The site considered here, on a GIY-YIG domain-containing protein from Bacteria, poses a mixed chemical problem. Apolar side chains (Ile7, Phe10, Leu20, Val45) lie among basic ones (Arg6, Lys42, Lys54) and acidic ones (Glu48, Glu50), so a binder must cover greasy surface without leaving charges unanswered. The binder is an antibody Fv, with heavy chain HC and light chain LC, each numbered sequentially from its first residue. Structures and binding effects alike are computed estimates, and only experiment could confirm them.

Target sequence: MYWIHRIGTFFNDEPGNYILAKEVEAGSWEAVYIGHTASLQKQLVDPEKEACAKQNGATHVHVHSTPTGESRRAAEQIDLVAKWRPVCNE

Starting design, the first incumbent: VH: EVQLLESGGGLVQPGGSLRLSCAASGFTFDNYGMSWVRQAPGKGLEWVSAIDAEGDKTYYADSVKGRFTISRDNSKNTLYLQMNSLRAEDTAVYYCARGSWFGYHYLDLWGRGTLVTVSS VL: QSVLTQPPSVSAAPGQKVTISCSGSSSNLGDSGFSWYQQLPGTAPKLLIYDNKYRPSGIPDRFSGSKSGTSATLGITGLQTGDEADYYCGTFDYSLIQRVFGGGTKLTVL

The two are predicted to dock like this:
Amino acid sequence: MYWIHRIGTFFNDEPGNYILAKEVEAGSWEAVYIGHTASLQKQLVDPEKEACAKQNGATHVHVHSTPTGESRRAAEQIDLVAKWRPVCNE
Amino acid sequence: EVQLLESGGGLVQPGGSLRLSCAASGFTFDNYGMSWVRQAPGKGLEWVSAIDAEGDKTYYADSVKGRFTISRDNSKNTLYLQMNSLRAEDTAVYYCARGSWFGYHYLDLWGRGTLVTVSS
Amino acid sequence: QSVLTQPPSVSAAPGQKVTISCSGSSSNLGDSGFSWYQQLPGTAPKLLIYDNKYRPSGIPDRFSGSKSGTSATLGITGLQTGDEADYYCGTFDYSLIQRVFGGGTKLTVL
């Protein structure tokens, strides 16, 4: 289950998956960049991917706290990227 | 253009109160965490407080906890700092600063500052 | 508790290079990366380097940054009189949920 926050939200120190998204119509989202992290609080991302996401109009982050481990977070990212084909993951 | 403009500084007696405002323009204020950073005359930078984009989480330096309150009104693109129980050591230029777009790692935009002087 | 230590001053002639060090007191520092800020006399600070080594648009490539463990270094080559300023390193301490600045370094261009 993914929770929706504005970009700029401070998160607790939890591992997870995230989707940088823009709202294209009320309640309808387009995925701009999809990633995972050992720490949602730190929100570390490659500066080129961050710049791409900003340029492409991302305004919100959808998060799923995934304490299970790195390999499961990486697999979830692959599945989401394959489904949504975000412009900044290419 | 993209800017932050602080106001509300002035001369106040010890124990007094003051409210600082920071008007943001030229960017989507709602997407950024914000900070206050102060600089005493002739001294270095000291972080004071931070607030996330939604206004849900706030953080404070130990030196101001319980006396200062950070807040924001996203409908007015404005950041605030309520300063109570002011002390001489709170005398400083207070800067409004914008956190990085994602991750809040660094402060990428700074205002010009507003001077607060606490003196009897 | 976390402290970033910088030399109080450095100096060099125009055209030369300098480095400014920033030493962290604990292992908590550096996870968010280091940033550097330039404060010209009488002005507000300006972001110079973020995430250890990256420059915002408009910052010339004669400014560089690096990180080693809990320490950071700002490098400035081709010094100009306009580089005369105070320089601050900064990072975010996620264990204390606090932003930390170094004490600042005054650069004099002789």

Here HC Phe102Leu, in CDR-H3, is examined together with LC Gly33Lys, in CDR-L1. Phe102 lies against target Ile7, Tyr18, Leu20, Gln43, Val45 and Glu50, while Gly33 has no steady contact. Predicted binding to the target is greatly enhanced by the pair, which becomes the incumbent. Leu102 keeps only Leu20, Val45 and Glu50, and Lys33 just grazes Gln43. Contacts shrink rather than grow, so they do not explain the gain, and the two substitutions cannot be separated.

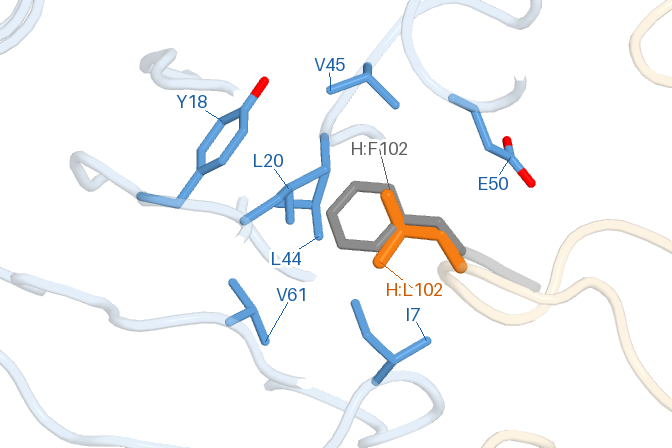
HC Phe102Leu, with the old side chain in gray, the new one in orange and target residues, including Leu20, Val45 and Glu50, in blue. These views use one predicted model apiece and draw its polar contacts as dashes; some don't hold up in repeat predictions, and the text doesn't count them.

Logged next: HC Asp30Phe, in CDR-H1, with LC Lys33Ser. Asp30 makes marginal contact with target Arg6 and Ile7, and Lys33 with Gln43. Predicted affinity for the target: worsened, and neither substitution is kept. Phe30 now rests on Arg6, while Ser33 still only brushes Gln43. One plausible factor is charge, since Phe30 removes an acidic group beside a basic residue, but the loss of Lys33 may matter as much.

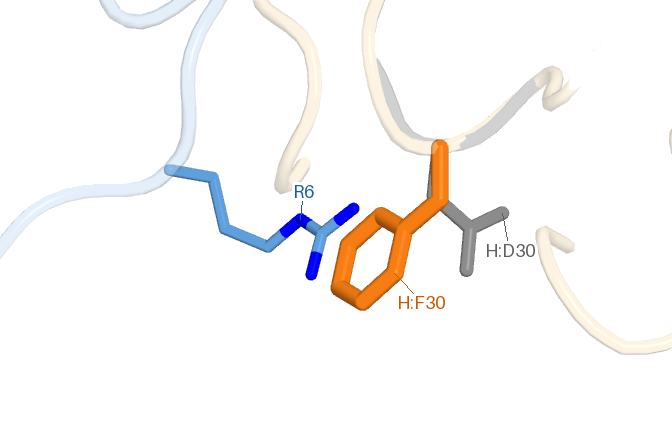
HC Asp30Phe beside target Arg6.

The next trial pairs HC Tyr32Asn (CDR-H1) with HC Ala50Glu (CDR-H2). Tyr32 hydrogen-bonds to target Lys54, and Ala50 sits against Phe10. Carrying both, the complex with the target is predicted to be about as stable as the incumbent, which stands. Asn32 loses the bond to Lys54 and merely skims Ile7; Glu50 of the HC stays against Phe10. Either both changes are tolerated or one offsets the other; the trial cannot say which.

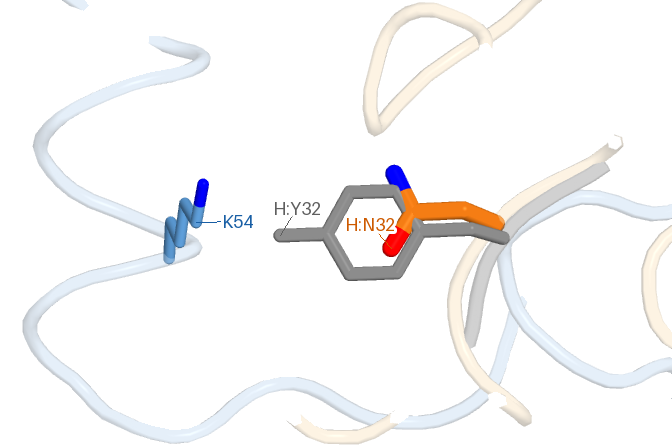
HC Tyr32Asn near target Lys54.

HC Leu102Phe is then tried with HC Gly103Asp. Leu102 covers target Leu20, Val45 and Glu50; Gly103 has no steady contact. For this variant, predicted affinity relative to the incumbent falls, and the incumbent is retained. Phe102 regains Tyr18 and Gln43, and Asp103 lightly touches Lys42 and Gln43. More contact thus accompanies a poorer prediction. The bulkier ring may fit less well, though Asp103 could equally carry the cost.

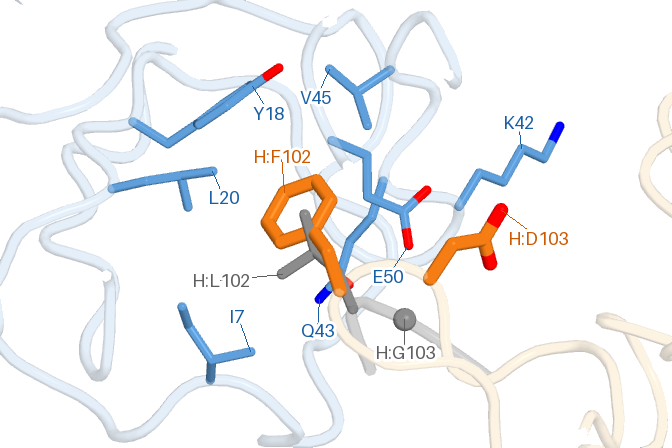
HC Leu102Phe and Gly103Asp, with target residues including Leu20, Lys42, Gln43 and Glu50.

HC Asn31Met, in CDR-H1, stands alone. Asn31 hydrogen-bonds to target Arg6. Against the incumbent, on predicted binding: advantage to the variant, which is carried forward. Met31 lies along Arg6 and Thr59 and forms a backbone-to-backbone hydrogen bond with Gly8, although HC Glu54 gives up its bond to the backbone of Arg6. The likely reason is that a long apolar side chain covers this surface better than a short polar one.

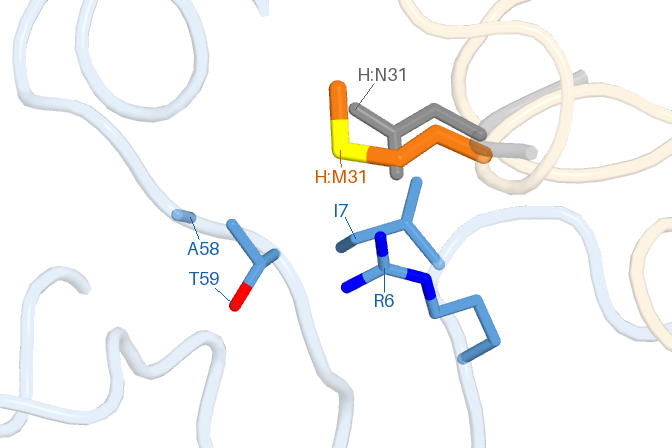
HC Asn31Met, with target Arg6, Ile7, Ala58 and Thr59.

Here HC Tyr104Ile, in CDR-H3, is examined with LC Ile97Leu, in CDR-L3. Tyr104 rests on target Phe10, and Ile97 only grazes Gln41. Predicted binding to the target is enhanced, and the pair enters the incumbent. Ile104 still rests on Phe10 and Leu97 still grazes Gln41, while HC His105 loses its contact with Gln43. The contacts offer no explanation, and the credit stays shared.

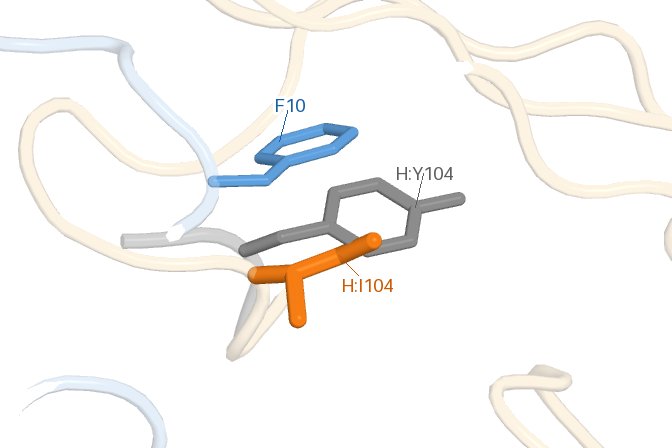
HC Tyr104Ile against target Phe10.

Logged next: HC Trp101Tyr with HC Leu102Asn. Trp101 spans target Ile7, Glu50, Ala53, Lys54 and Ala58; Leu102 lies against Ile7, Leu20 and Leu44. Predicted affinity for the target: much worsened, so the incumbent stays. The model gives no trustworthy placement for the variant, and new contacts cannot be read. A polar Asn among apolar neighbours is a likely contributor, but Trp101Tyr is not cleared.

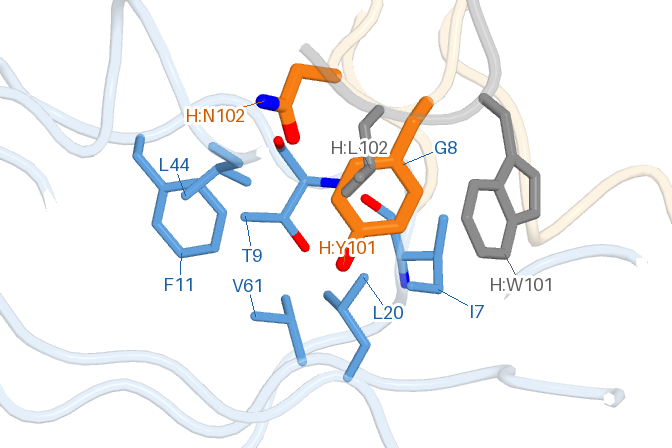
HC Trp101Tyr and Leu102Asn, laid onto the pose of the earlier design, with target residues including Ile7, Leu20 and Leu44.

HC Ala53Ser, in CDR-H2, is a small, single change. Ala53 touches target Arg6 and Gly8 and shares a backbone-to-backbone hydrogen bond with Gly8. Carrying Ser53, the complex is predicted to be about as stable as the incumbent, which is kept. The serine side chain hydrogen-bonds to the backbone of Ile7, Gly8 and Thr9, and the older bond to Gly8 survives. The new bonds may do little more than repay the cost of taking a polar group out of water.

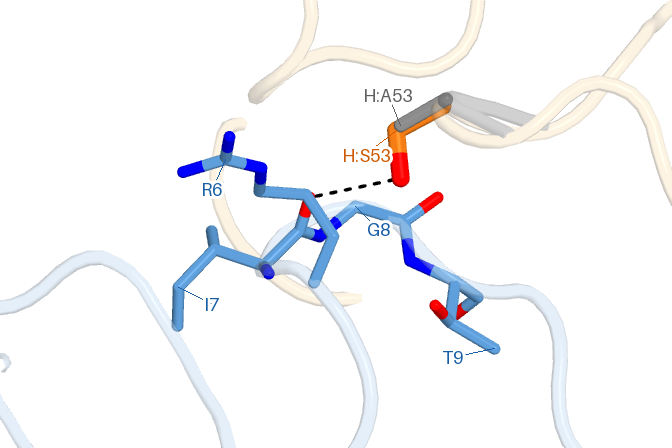
HC Ala53Ser, with target Arg6, Ile7, Gly8 and Thr9.

HC Gly99Leu, in CDR-H3, begins from a residue with no steady target contact. For this variant, predicted affinity relative to the incumbent stays about level, and the substitution is not adopted. Leu99 reaches target Phe10, but HC Met31 loses its contact with Arg6. The apolar contact gained is perhaps offset by the one lost.

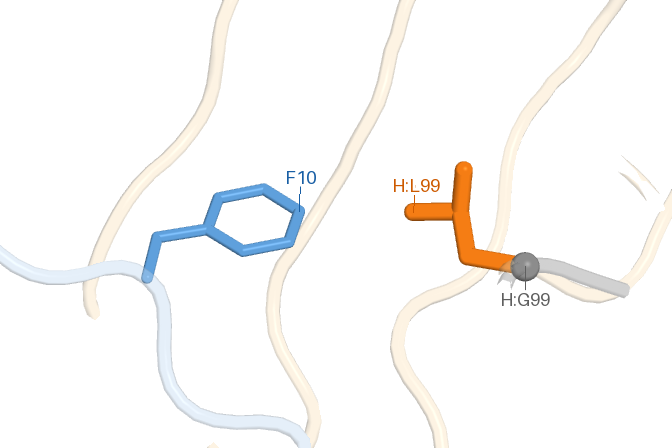
HC Gly99Leu near target Phe10.

LC Lys33Arg exchanges one basic residue for another. Lys33 lightly touches target Lys42, Gln43 and Val45. Against the incumbent, on predicted binding: roughly a tie, and Lys33 remains. Arg33 settles on Leu44 and its side chain hydrogen-bonds to the backbone of Val45, while HC Leu102 loses Leu44. Since the charge is unchanged, a similar result is unsurprising.

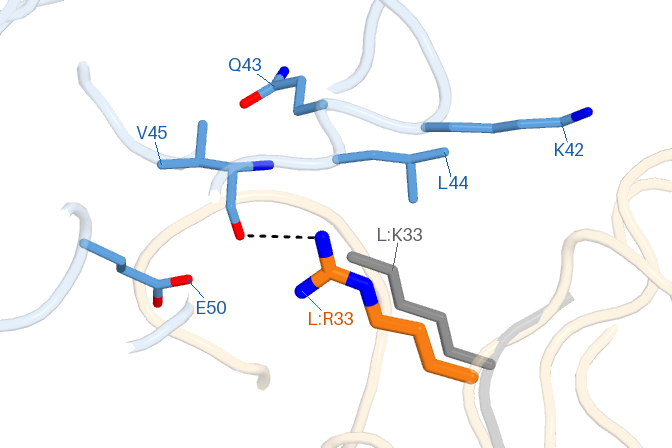
LC Lys33Arg, with target residues including Gln43, Leu44 and Val45.

Here HC Tyr59Gln, in CDR-H2, is examined with HC Ile104Tyr. Both original side chains lie against target Phe10. Predicted binding to the target is diminished by the pair, and the incumbent is unchanged. Gln59 and Tyr104 both still touch Phe10, and Tyr104 adds a hydrogen bond to Gln41. That bond evidently does not compensate. Gln59 lacks an aromatic ring to set against Phe10, which may contribute, but reverting Ile104 may cost something too.

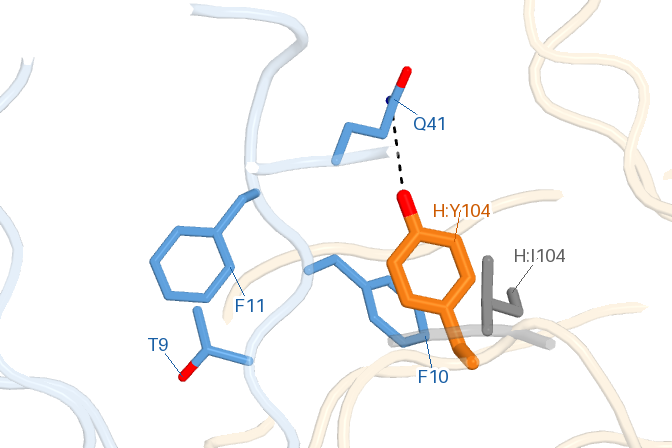
HC Ile104Tyr, with target Thr9, Phe10, Phe11 and Gln41.

Logged next: HC Glu54Ala (CDR-H2) with HC Tyr106Phe (CDR-H3). Glu54 rests on target Arg6, and Tyr106 makes marginal contact with Glu50. Predicted affinity for the target: maintained, near enough, and the incumbent holds. Ala54 barely reaches Arg6, Phe106 has no steady contact, and Met31 shifts from Arg6 to Ile7, losing its backbone bond to Gly8. The contacts thin out without a matching penalty, which they do not explain.

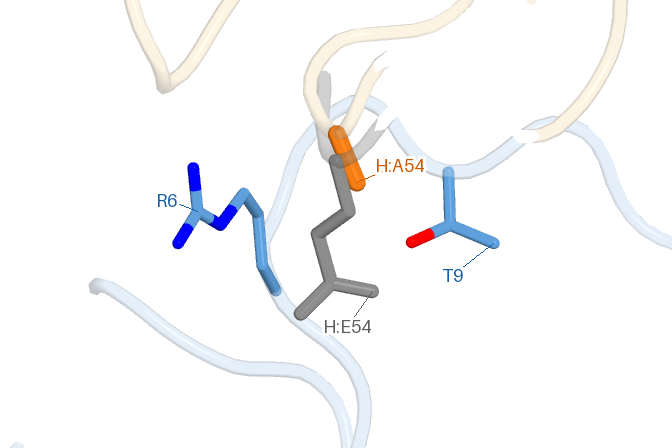
HC Glu54Ala beside target Arg6 and Thr9.

HC Trp101Phe is combined with HC His105Leu. Trp101 contacts target Ile7, Glu50, Ala53, Lys54 and Ala58, and His105 only grazes Lys42. Carrying both, the complex is predicted to be more stable than the incumbent, and the pair is adopted. Phe101 keeps all five contacts, Leu105 lies against Gln43, and Leu102 gains a hydrogen bond from its backbone to Glu50. A smaller aromatic ring apparently suffices at 101, though the gain cannot be assigned to either substitution.

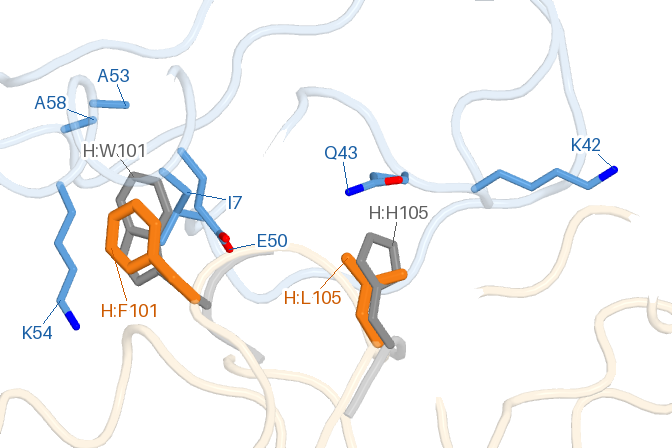
HC Trp101Phe and His105Leu, with target residues including Ile7, Gln43, Glu50 and Lys54.

HC Tyr59Thr is tried with HC Leu102Val. Tyr59 covers target Phe10; Leu102 lies against Ile7, Leu20 and Glu50, with its backbone bonded to Glu50. For this variant, predicted affinity relative to the incumbent falls sharply, and it is set aside. Thr59 has no steady contact. Val102 keeps Ile7, Glu50 and the backbone bond, exchanging Leu20 for Leu44 and Val45. The lost cover over Phe10 is the clearest local defect, though Val102 may add to it.

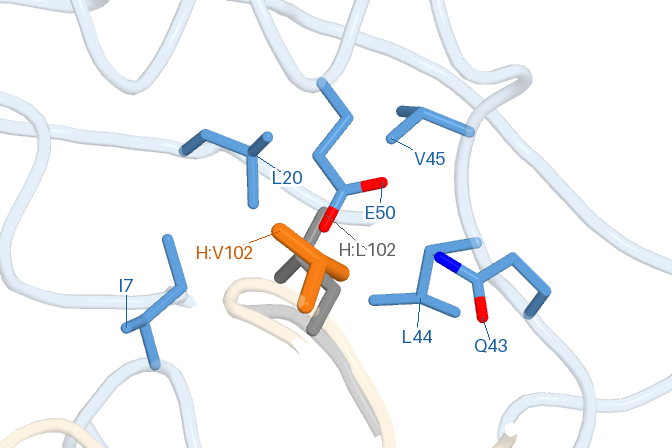
HC Leu102Val, with target residues including Ile7, Leu20, Val45 and Glu50.

HC Tyr59Arg is paired with LC Tyr54Phe, in CDR-L2. Tyr59 again covers target Phe10, while LC Tyr54 touches Pro47 and Glu48 and hydrogen-bonds to Glu48. Against the incumbent, on predicted binding: a large advantage to the incumbent, which remains. Arg59 still touches Phe10, but Phe54 keeps only Pro47. Without its hydroxyl, Phe54 cannot make the bond to Glu48; how much of the loss this accounts for is unresolved.

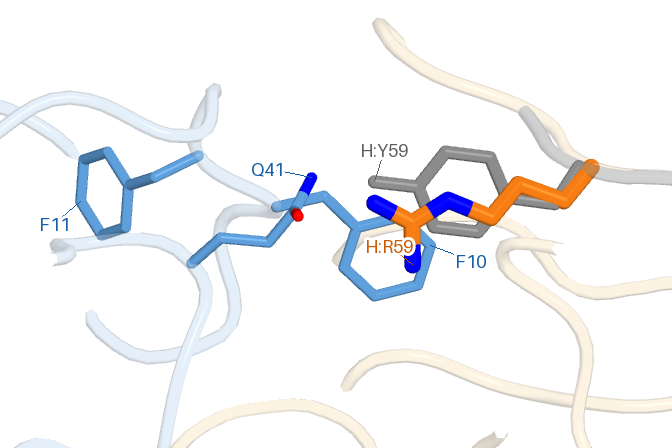
HC Tyr59Arg, with target Phe10, Phe11 and Gln41.

Here LC Asp31Gln, in CDR-L1, is examined with LC Tyr54Trp. Asp31 forms a salt bridge with target Lys42; Tyr54 contacts Pro47 and Glu48 and hydrogen-bonds to the latter. Predicted binding to the target is greatly diminished, and the incumbent is retained. Gln31 merely grazes Lys42, while Trp54 keeps both contacts but not the hydrogen bond. Gln is uncharged, so the lost salt bridge is a likely contributor.

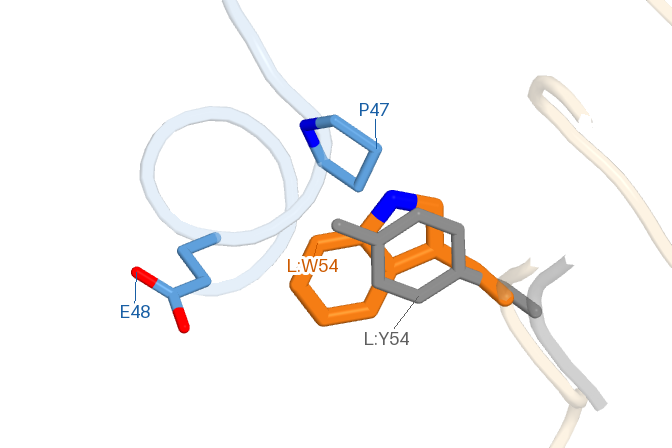
LC Tyr54Trp, with target Pro47 and Glu48, from the trial with Asp31Gln.

Logged next: HC Ser100Gln, in CDR-H3, again with LC Tyr54Trp. Ser100 grazes target Glu50, and Tyr54 has the contacts just described. Predicted affinity for the target: about maintained, and the incumbent is not replaced. Gln100 hydrogen-bonds to Glu50, while Trp54 keeps only Pro47. Trp54 is therefore tolerable in this company, which shifts suspicion in the preceding trial towards Asp31Gln, unless Gln100 is compensating here.

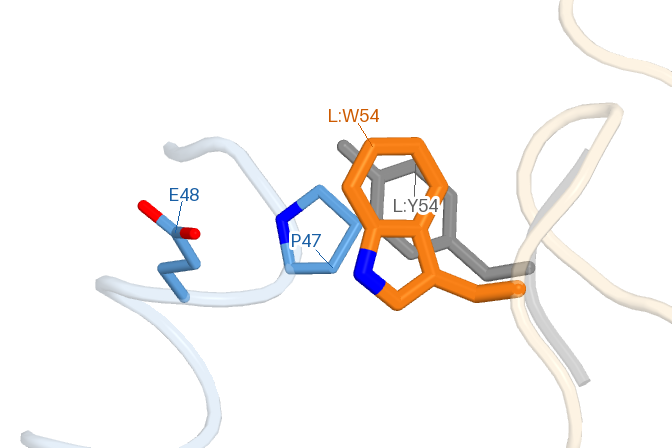
LC Tyr54Trp, with target Pro47 and Glu48, from the trial with HC Ser100Gln.

The best design overall is the incumbent set by HC Trp101Phe and His105Leu. It also carries HC Asn31Met, Phe102Leu and Tyr104Ile, with LC Gly33Lys and Ile97Leu, and is predicted to bind far better than the starting design.

Final design: VH: EVQLLESGGGLVQPGGSLRLSCAASGFTFDMYGMSWVRQAPGKGLEWVSAIDAEGDKTYYADSVKGRFTISRDNSKNTLYLQMNSLRAEDTAVYYCARGSFLGILYLDLWGRGTLVTVSS VL: QSVLTQPPSVSAAPGQKVTISCSGSSSNLGDSKFSWYQQLPGTAPKLLIYDNKYRPSGIPDRFSGSKSGTSATLGITGLQTGDEADYYCGTFDYSLLQRVFGGGTKLTVL

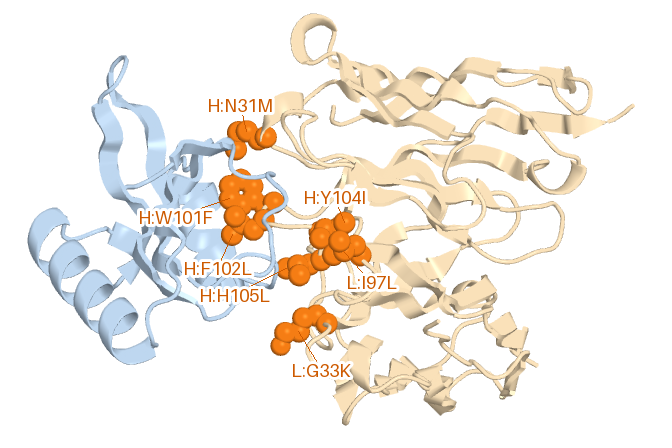
The whole final complex, with the target in pale blue, the binder in pale orange and the side chains that differ from the start as orange spheres.

Taken together, the predictions favor a binder that meets this target with a mainly apolar HC centre and a polar, charged LC edge. At HC 59 they favor Tyr over Phe10: Gln, Thr and Arg all accompany losses, though never alone. At HC 102 they favor Leu over Phe, Asn or Val, again always in combination, and at HC 101 an aromatic ring, with Phe the best supported. Met at HC 31 has the cleanest support, having been tested alone; Ile at 104 and Leu at 105 rest on paired trials. On the LC, the predictions favor an acidic Asp31 facing Lys42 and a basic residue at 33, where Lys and Arg are nearly equivalent. Tyr54 suits Pro47 and Glu48, though Trp can be tolerated. What to avoid is polar replacement in the apolar centre and loss of the charge facing Lys42. Nor should contacts be counted as gains in themselves: HC Ala53Ser and Gly99Leu both add them without a predicted benefit.